Scientist: The target is MORN repeat containing 2.

Target sequence: MRTLTHKARCHSPRSAALSTAPSPASGSASAPSDSANPGLHHRCPPPFLCLRWACEERNLQVSYIFPNGDRYEGECCGSTEGVVVRRGMGKHTSASGVTYTGEWHDDKMNGRGTLEHPSGALYEGDFKDNMYHGTGTYSFSDGTKYCGSFSKNRLEGDGEFTDSQGLVWIGGFHNKAAPGLKLKLSM

Starting binder: MSELERLLEELIEILEESKGVSREAIERAMEIADRIEDVYEEEDIDPHEYLEVVMRLFGLMGEAMAYEKYGLPYDEELKREVIERLERLARRA

Co-folded model of the target and the binder:
Amino acid sequence: MRTLTHKARCHSPRSAALSTAPSPASGSASAPSDSANPGLHHRCPPPFLCLRWACEERNLQVSYIFPNGDRYEGECCGSTEGVVVRRGMGKHTSASGVTYTGEWHDDKMNGRGTLEHPSGALYEGDFKDNMYHGTGTYSFSDGTKYCGSFSKNRLEGDGEFTDSQGLVWIGGFHNKAAPGLKLKLSM
Amino acid sequence: MSELERLLEELIEILEESKGVSREAIERAMEIADRIEDVYEEEDIDPHEYLEVVMRLFGLMGEAMAYEKYGLPYDEELKREVIERLERLARRA
């Protein structure tokens, strides 16, 4: 039987409150910000079974509802202190409808993932500590998109920007607006 | 009025002052956007919503450059949309 310990951490880095990430509960407190394990559908086994369960080797598949209405379906890991953290593949849906599907580490979006807003805005790419990072594509439903490098949720480095008219611009995005953009023409 | 709200209003004002898609105005707007990026981690702004603003500013810059350098058409509606998004952010800041 694979179960989560029922003791959860009550706080997380405030950067997890990324408005682009799942809601402040996933984003305002990486650990549930409520009392221990409220809304957890899978209760831990009796404490006697959990006493020495430091399940760092294996993730458990869970379905969890946060008090603020956020939902998580995916892999989690427990600790000897009974803290449940998201780890592995999982889907987090905020109460507002923001959806993250991808890799988790230590209750943070980390690795490859997809974040979709109700508006249709979509990020596909690398995440680090709940932030867009590495290589990714950010797109809007009207066809506007950026494909390139990100750091700390910001466009950074070389990339391609497609505007709403479908024109492709290439250039460097050096932690600022894109100086020196050039129109990319394909033959 | 918070610093974030003030910067957002300044950004809106710059965009509203320009006719069409002025490259100079968009460059000024992007400088304000950099200052907003410096403060939004300390403020309760949704970074994802703000990234949408940044992406739209890139769109406006692209339109300005296409019009200026290549004579390609531009869409006034994009600027209006950016201003509306900024106004929503300012109300919540």

Colleague: All structures and binding effects here are computed predictions, not experimental measurements.

Scientist: What happens with binder edits E41D in helix 2 and F58Q in helix 3?

Colleague: Predicted affinity falls. E41 only grazes target R154, but F58 nestles against target L155, F161, F173 and A178. The mutant has no reliable pose, though polar glutamine probably suits that hydrophobic patch poorly.

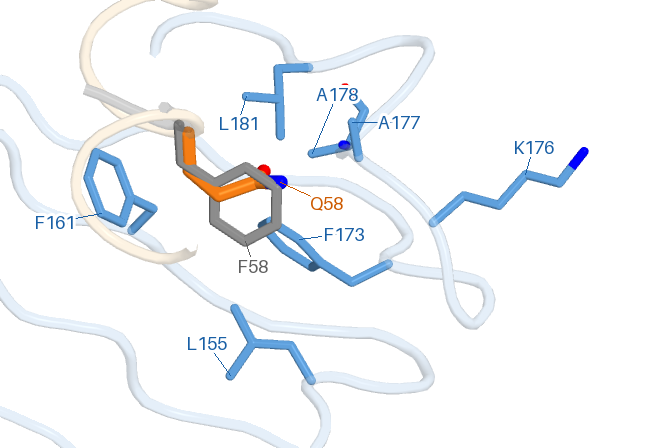
F58Q overlaid on the earlier pose, with the old side chain gray, the new one orange, and target residues including L155, F161 and F173 blue. These views use one predicted model apiece and draw its polar contacts as dashes; only those that persist from model to model count as bonds in the text.

Scientist: And D34Q in helix 2 with L51F in helix 3?

Colleague: This mutant is predicted to bind more weakly. In the baseline, D34 rests against target K176, and L51 against target Y132, Y138 and L155. Lost charge or added bulk could matter, but the new placement is too uncertain to tell.

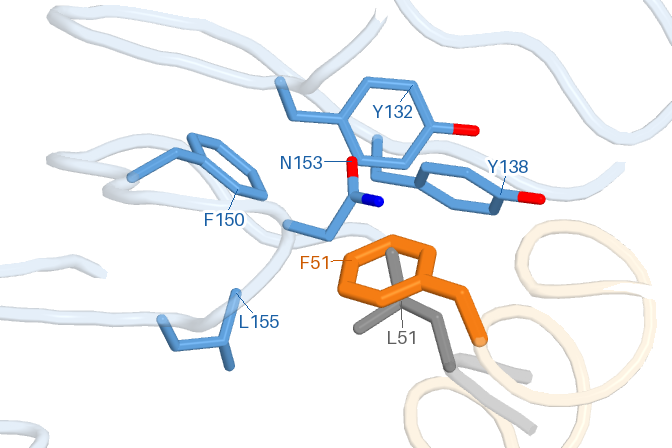
L51F beside target Y132, Y138 and L155.

Scientist: What about H48N and Y70I, at opposite ends of helix 3?

Colleague: Predicted binding is greatly reduced. H48 touches target L115 and hydrogen-bonds to target H117, Y132 and Y138, while Y70 meets target L183. Smaller side chains may fall short of these partners, although no dependable pose confirms that.

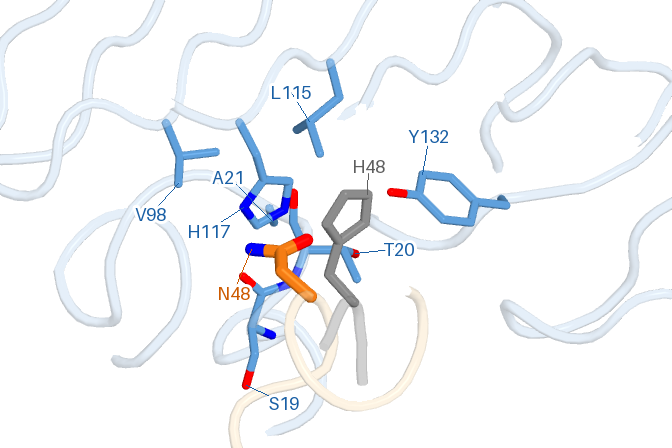
H48N overlaid on the earlier pose, near target L115, H117 and Y132.

Scientist: How do F58L and M61K in helix 3 fare?

Colleague: Predicted affinity rises, and this becomes the baseline. In a shifted pose, L58 keeps target F161 and F173 but gives up L155 and A178. M61 had no stable partner, whereas K61 hydrogen-bonds to the backbone of target A178. Staying hydrophobic while adding a donor nearby plausibly helps, but the edits aren't separated.

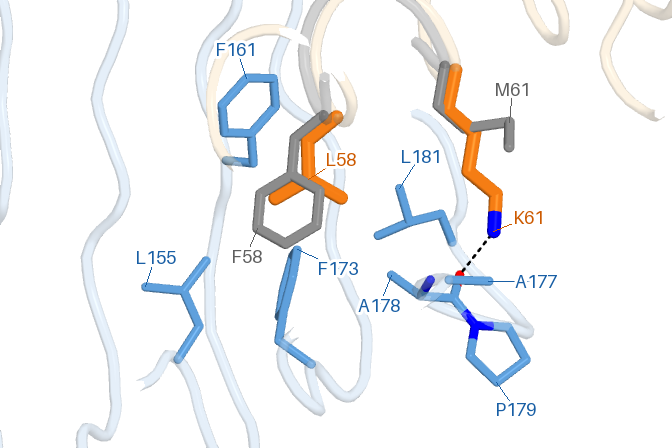
F58L and M61K near target F161, F173 and A178.

Scientist: Suppose L51S comes with E27F and V39I in helix 2?

Colleague: By the model, that mutant is much less likely to bind, and its position is unresolved. E27 only brushes target A177, and V39 has no consistent contact. The likelier cause is small, polar serine replacing the leucine that sits against target Y132, Y138 and L155.

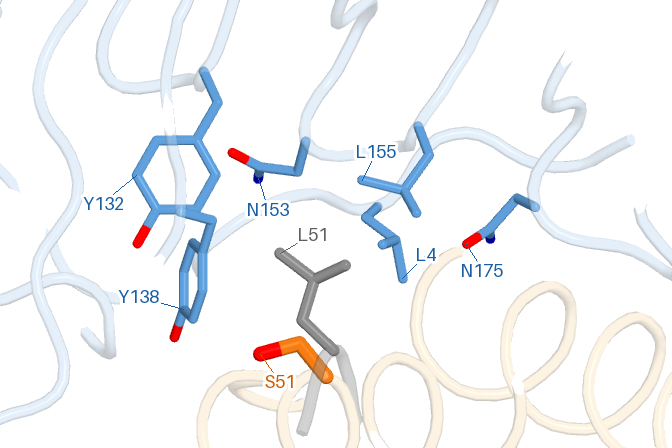
L51S overlaid on the earlier pose, near target Y132, Y138 and L155.

Scientist: What of E41D, the loop edit D44E, and M65G in helix 3?

Colleague: Predicted affinity decreases. Binder positions 41 and 44 make no lasting contact before or after. M65 lies against target W169 and L181, while glycine scarcely reaches W169 and can destabilize a helix. That probably outweighs the backbone hydrogen bond gained between binder E37 and target R154 as the pose moves.

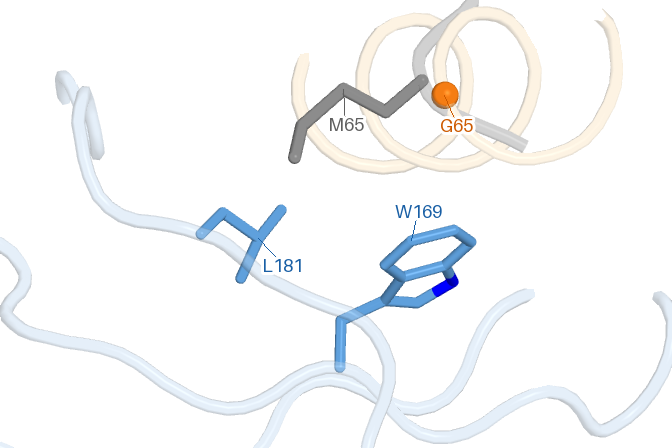
M65G beside target W169 and L181.

Scientist: And D38E in helix 2 with M55F in helix 3?

Colleague: The mutant is predicted to bind more tightly, so both edits stay. Position 38 remains off the interface. F55 keeps methionine's contacts with target Y138, F140, K145, Y146 and F161 and adds T144 and L155, suggesting that a ring fills this aromatic site better. The pose adjusts too: binder A33 and E37 engage target K176, binder H48 replaces R56 against target F140, and binder L51 leaves target L155.

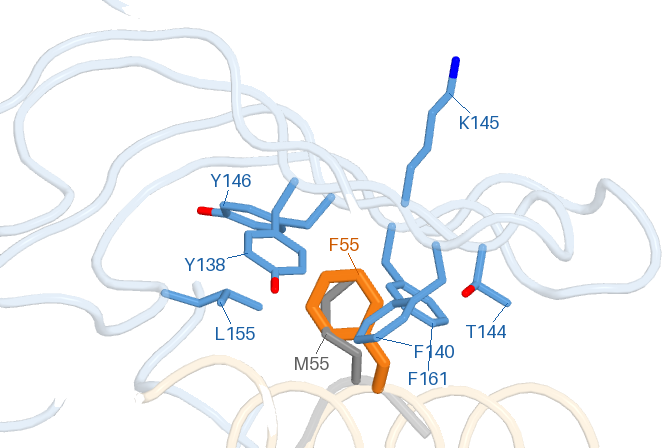
M55F among target Y138, F140, Y146 and F161.

Scientist: What do G62A and M65I do in helix 3?

Colleague: Predicted binding is improved, giving a new baseline. A62 settles against target W169, which glycine hardly reached, and I65 preserves the contacts with target W169 and L181. Binder D34 loses its packing against target K176 but has a salt bridge to it. Alanine's methyl may both fill a gap and steady the helix, though isoleucine could contribute.

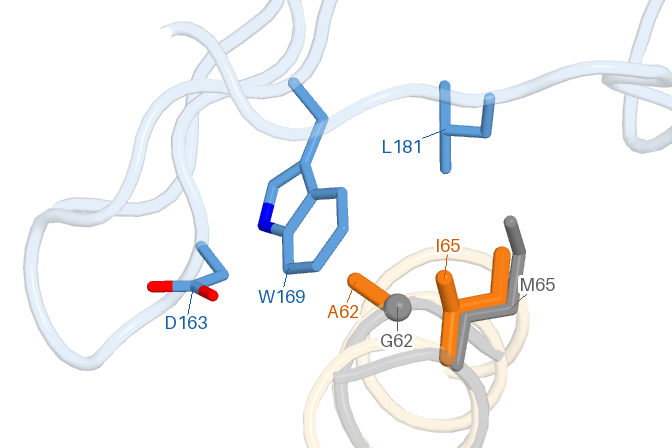
G62A and M65I near target W169 and L181, with the old binder overlaid on the new pose.

Scientist: How about D34H with D44N?

Colleague: Predicted affinity falls. H34 trades that salt bridge for contact with target N175, and N44 just grazes target R2. The binder shifts, and its M30, A33 and V54 all leave target K176, with M30 moving to target A177. An acid at 34 may help hold the lysine, which would also fit the D34Q mutant.

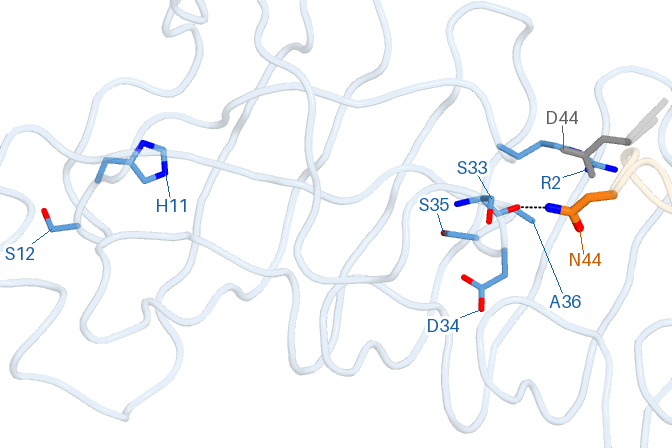
D44N near target R2, H11 and S12.

Scientist: And P47Q with A62F, both in helix 3?

Colleague: This one is predicted to bind far more weakly. Q47 retains little of proline's contact with target N153. F62 reaches target F161, F173, A178 and L181 instead of W169. Binder H48 and E52 gain contacts in the altered pose, but helix 2 loses some with target K176 and R154. The large ring may be pushing the binder out of place.

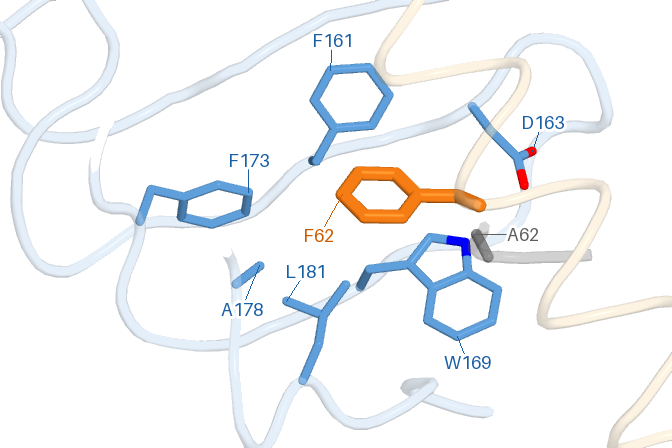
A62F among target F161, W169, F173 and L181.

Scientist: What if L51F is paired with V54A, also in helix 3?

Colleague: Predicted affinity decreases sharply. F51 touches target Y132 and Y138 just as leucine does, while A54 loses valine's contact with target K176. The binder moves, gaining hydrogen bonds to target H117 and S119 but losing packing at N153, R154 and K176. Both L51F mutants suggest the ring fits poorly, though neither isolates it.

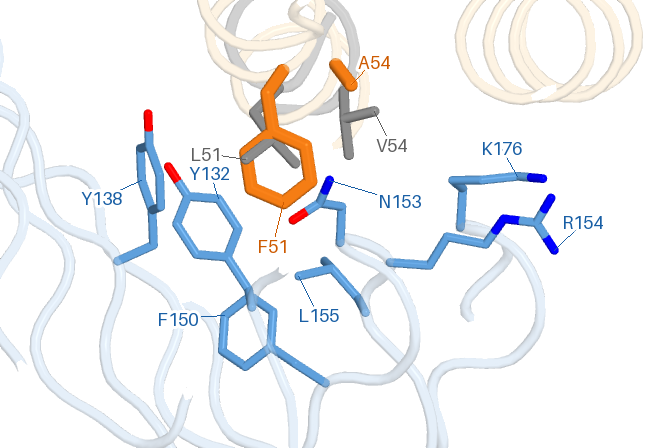
L51F and V54A near target Y132, Y138 and K176.

Scientist: What comes of E41F with F55K?

Colleague: Predicted binding is much reduced. F41 forfeits the salt bridge that E41 now makes with target R154. K55 pairs with target D142 but loses target Y138, K145, Y146 and L155, and in the shifted pose binder R56 lets go of target D142 and T144. A charge in this aromatic site is probably costly and may displace the arginine.

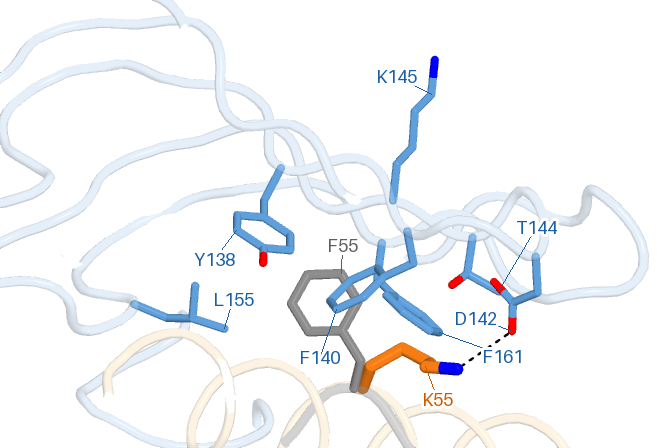
F55K near target F140, D142, T144 and F161.

Scientist: And E37D in helix 2, D44G in the loop and R56L in helix 3?

Colleague: The model makes this mutant far less likely to bind. E37 forms salt bridges with target R154 and K176 and a hydrogen bond with N175, while D37 keeps only the K176 bridge. G44 merely skims target T20. Leucine cannot replace R56's salt bridge to target D142 or hydrogen bond to target T144, which may be the main loss.

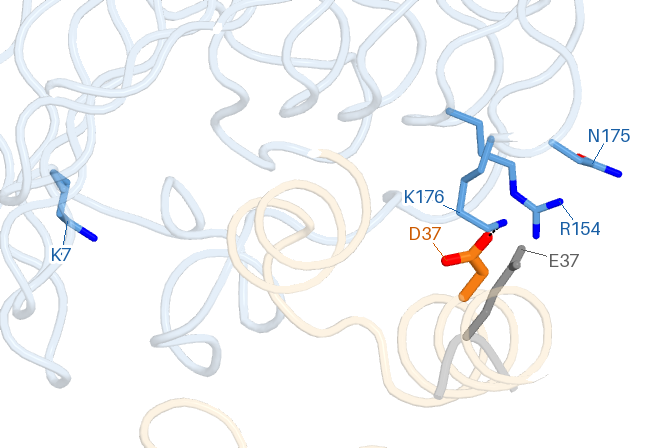
E37D near target R154, N175 and K176.

Scientist: How does E41D do alongside L78Y in helix 4?

Colleague: Predicted binding is essentially unchanged, and the baseline stays. D41 loses the bridge to target R154, and Y78 swaps leucine's packing against target Q165 for a glancing touch on S164. Neither original contact seems essential, which points toward F58Q and F55K as the trouble in their mutants.

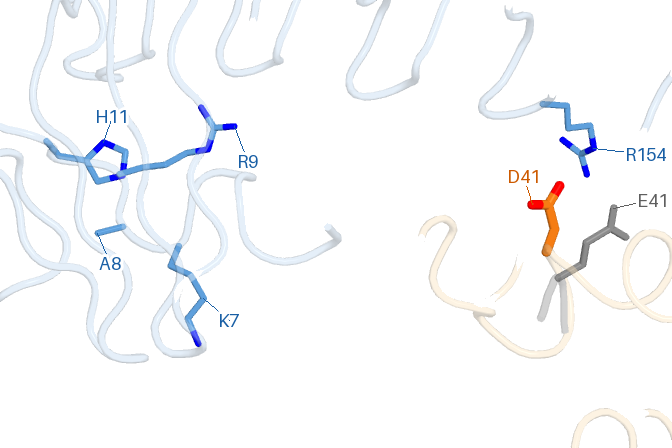
E41D near target K7, R9 and R154.

Scientist: What about M30F, E37D and Y40M, all in helix 2?

Colleague: Predicted affinity increases, and all three are kept. F30 lies against target K176 and A177, where methionine met only K176. D37 retains just the salt bridge to target R154, position 40 has no steady partner either way, and binder A33 loses target K176. The ring's broader packing may explain the gain, but it isn't isolated. E37D is tolerated here, adding to the suspicion of R56L earlier.

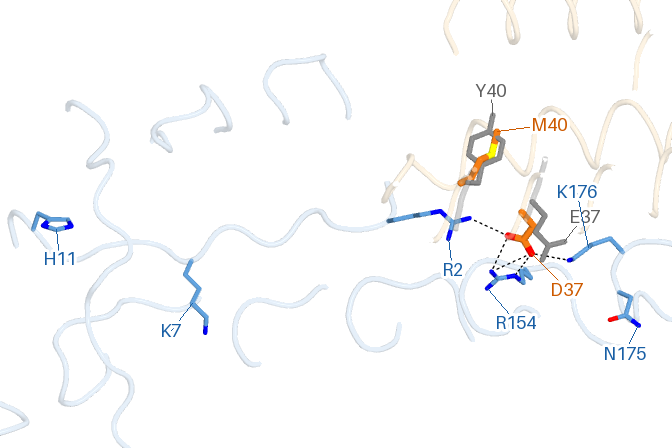
E37D and Y40M with target R154, N175 and K176.

Scientist: Which design is best overall?

Colleague: That last mutant, which is predicted to bind far more tightly than the start, with a confidently modelled interface. It carries M30F, E37D, D38E, Y40M, M55F, F58L, M61K, G62A and M65I.

Final binder: MSELERLLEELIEILEESKGVSREAIERAFEIADRIDEVMEEEDIDPHEYLEVVFRLLGLKAEAIAYEKYGLPYDEELKREVIERLERLARRA

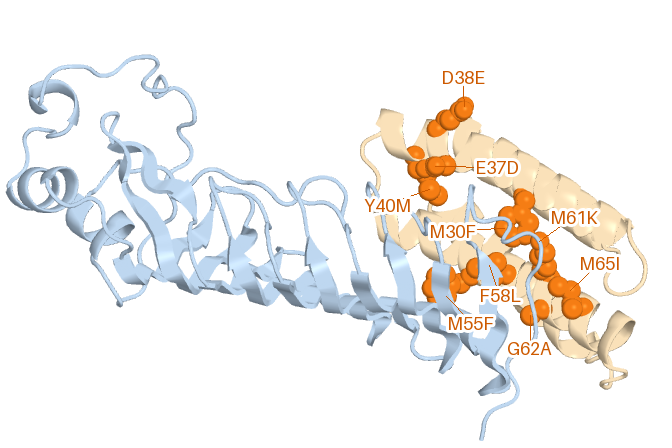
The final complex, with the target pale blue, the binder pale orange, and side chains that differ from the start as orange spheres.

Scientist: So what does this target want from a binder?

Colleague: The predictions favor a helix 3 face with hydrophobic side chains sized to their sites. That means leucine at 51 against target Y132 and Y138, phenylalanine at 55 among target Y138, F140 and Y146, and leucine at 58 against target F161 and F173. Alanine at 62 and isoleucine at 65 cover target W169, and binder Y70 reaches target L183.

Around that face, they favor matched polar partners: binder H48 with target Y138, binder R56 with target D142 and T144, and binder K61 with the target backbone at A177 and A178. Acids at binder 34 and 37 complement target K176 and R154, while binder F30 and V54 rest against that same lysine.

They disfavor polar or charged side chains at 51, 55 and 58, large rings at 51 and 62, trimming 54 or 65, and giving up the polar contacts at 34, 48 or 56. Because every mutant combines edits, each preference at a single position remains an inference.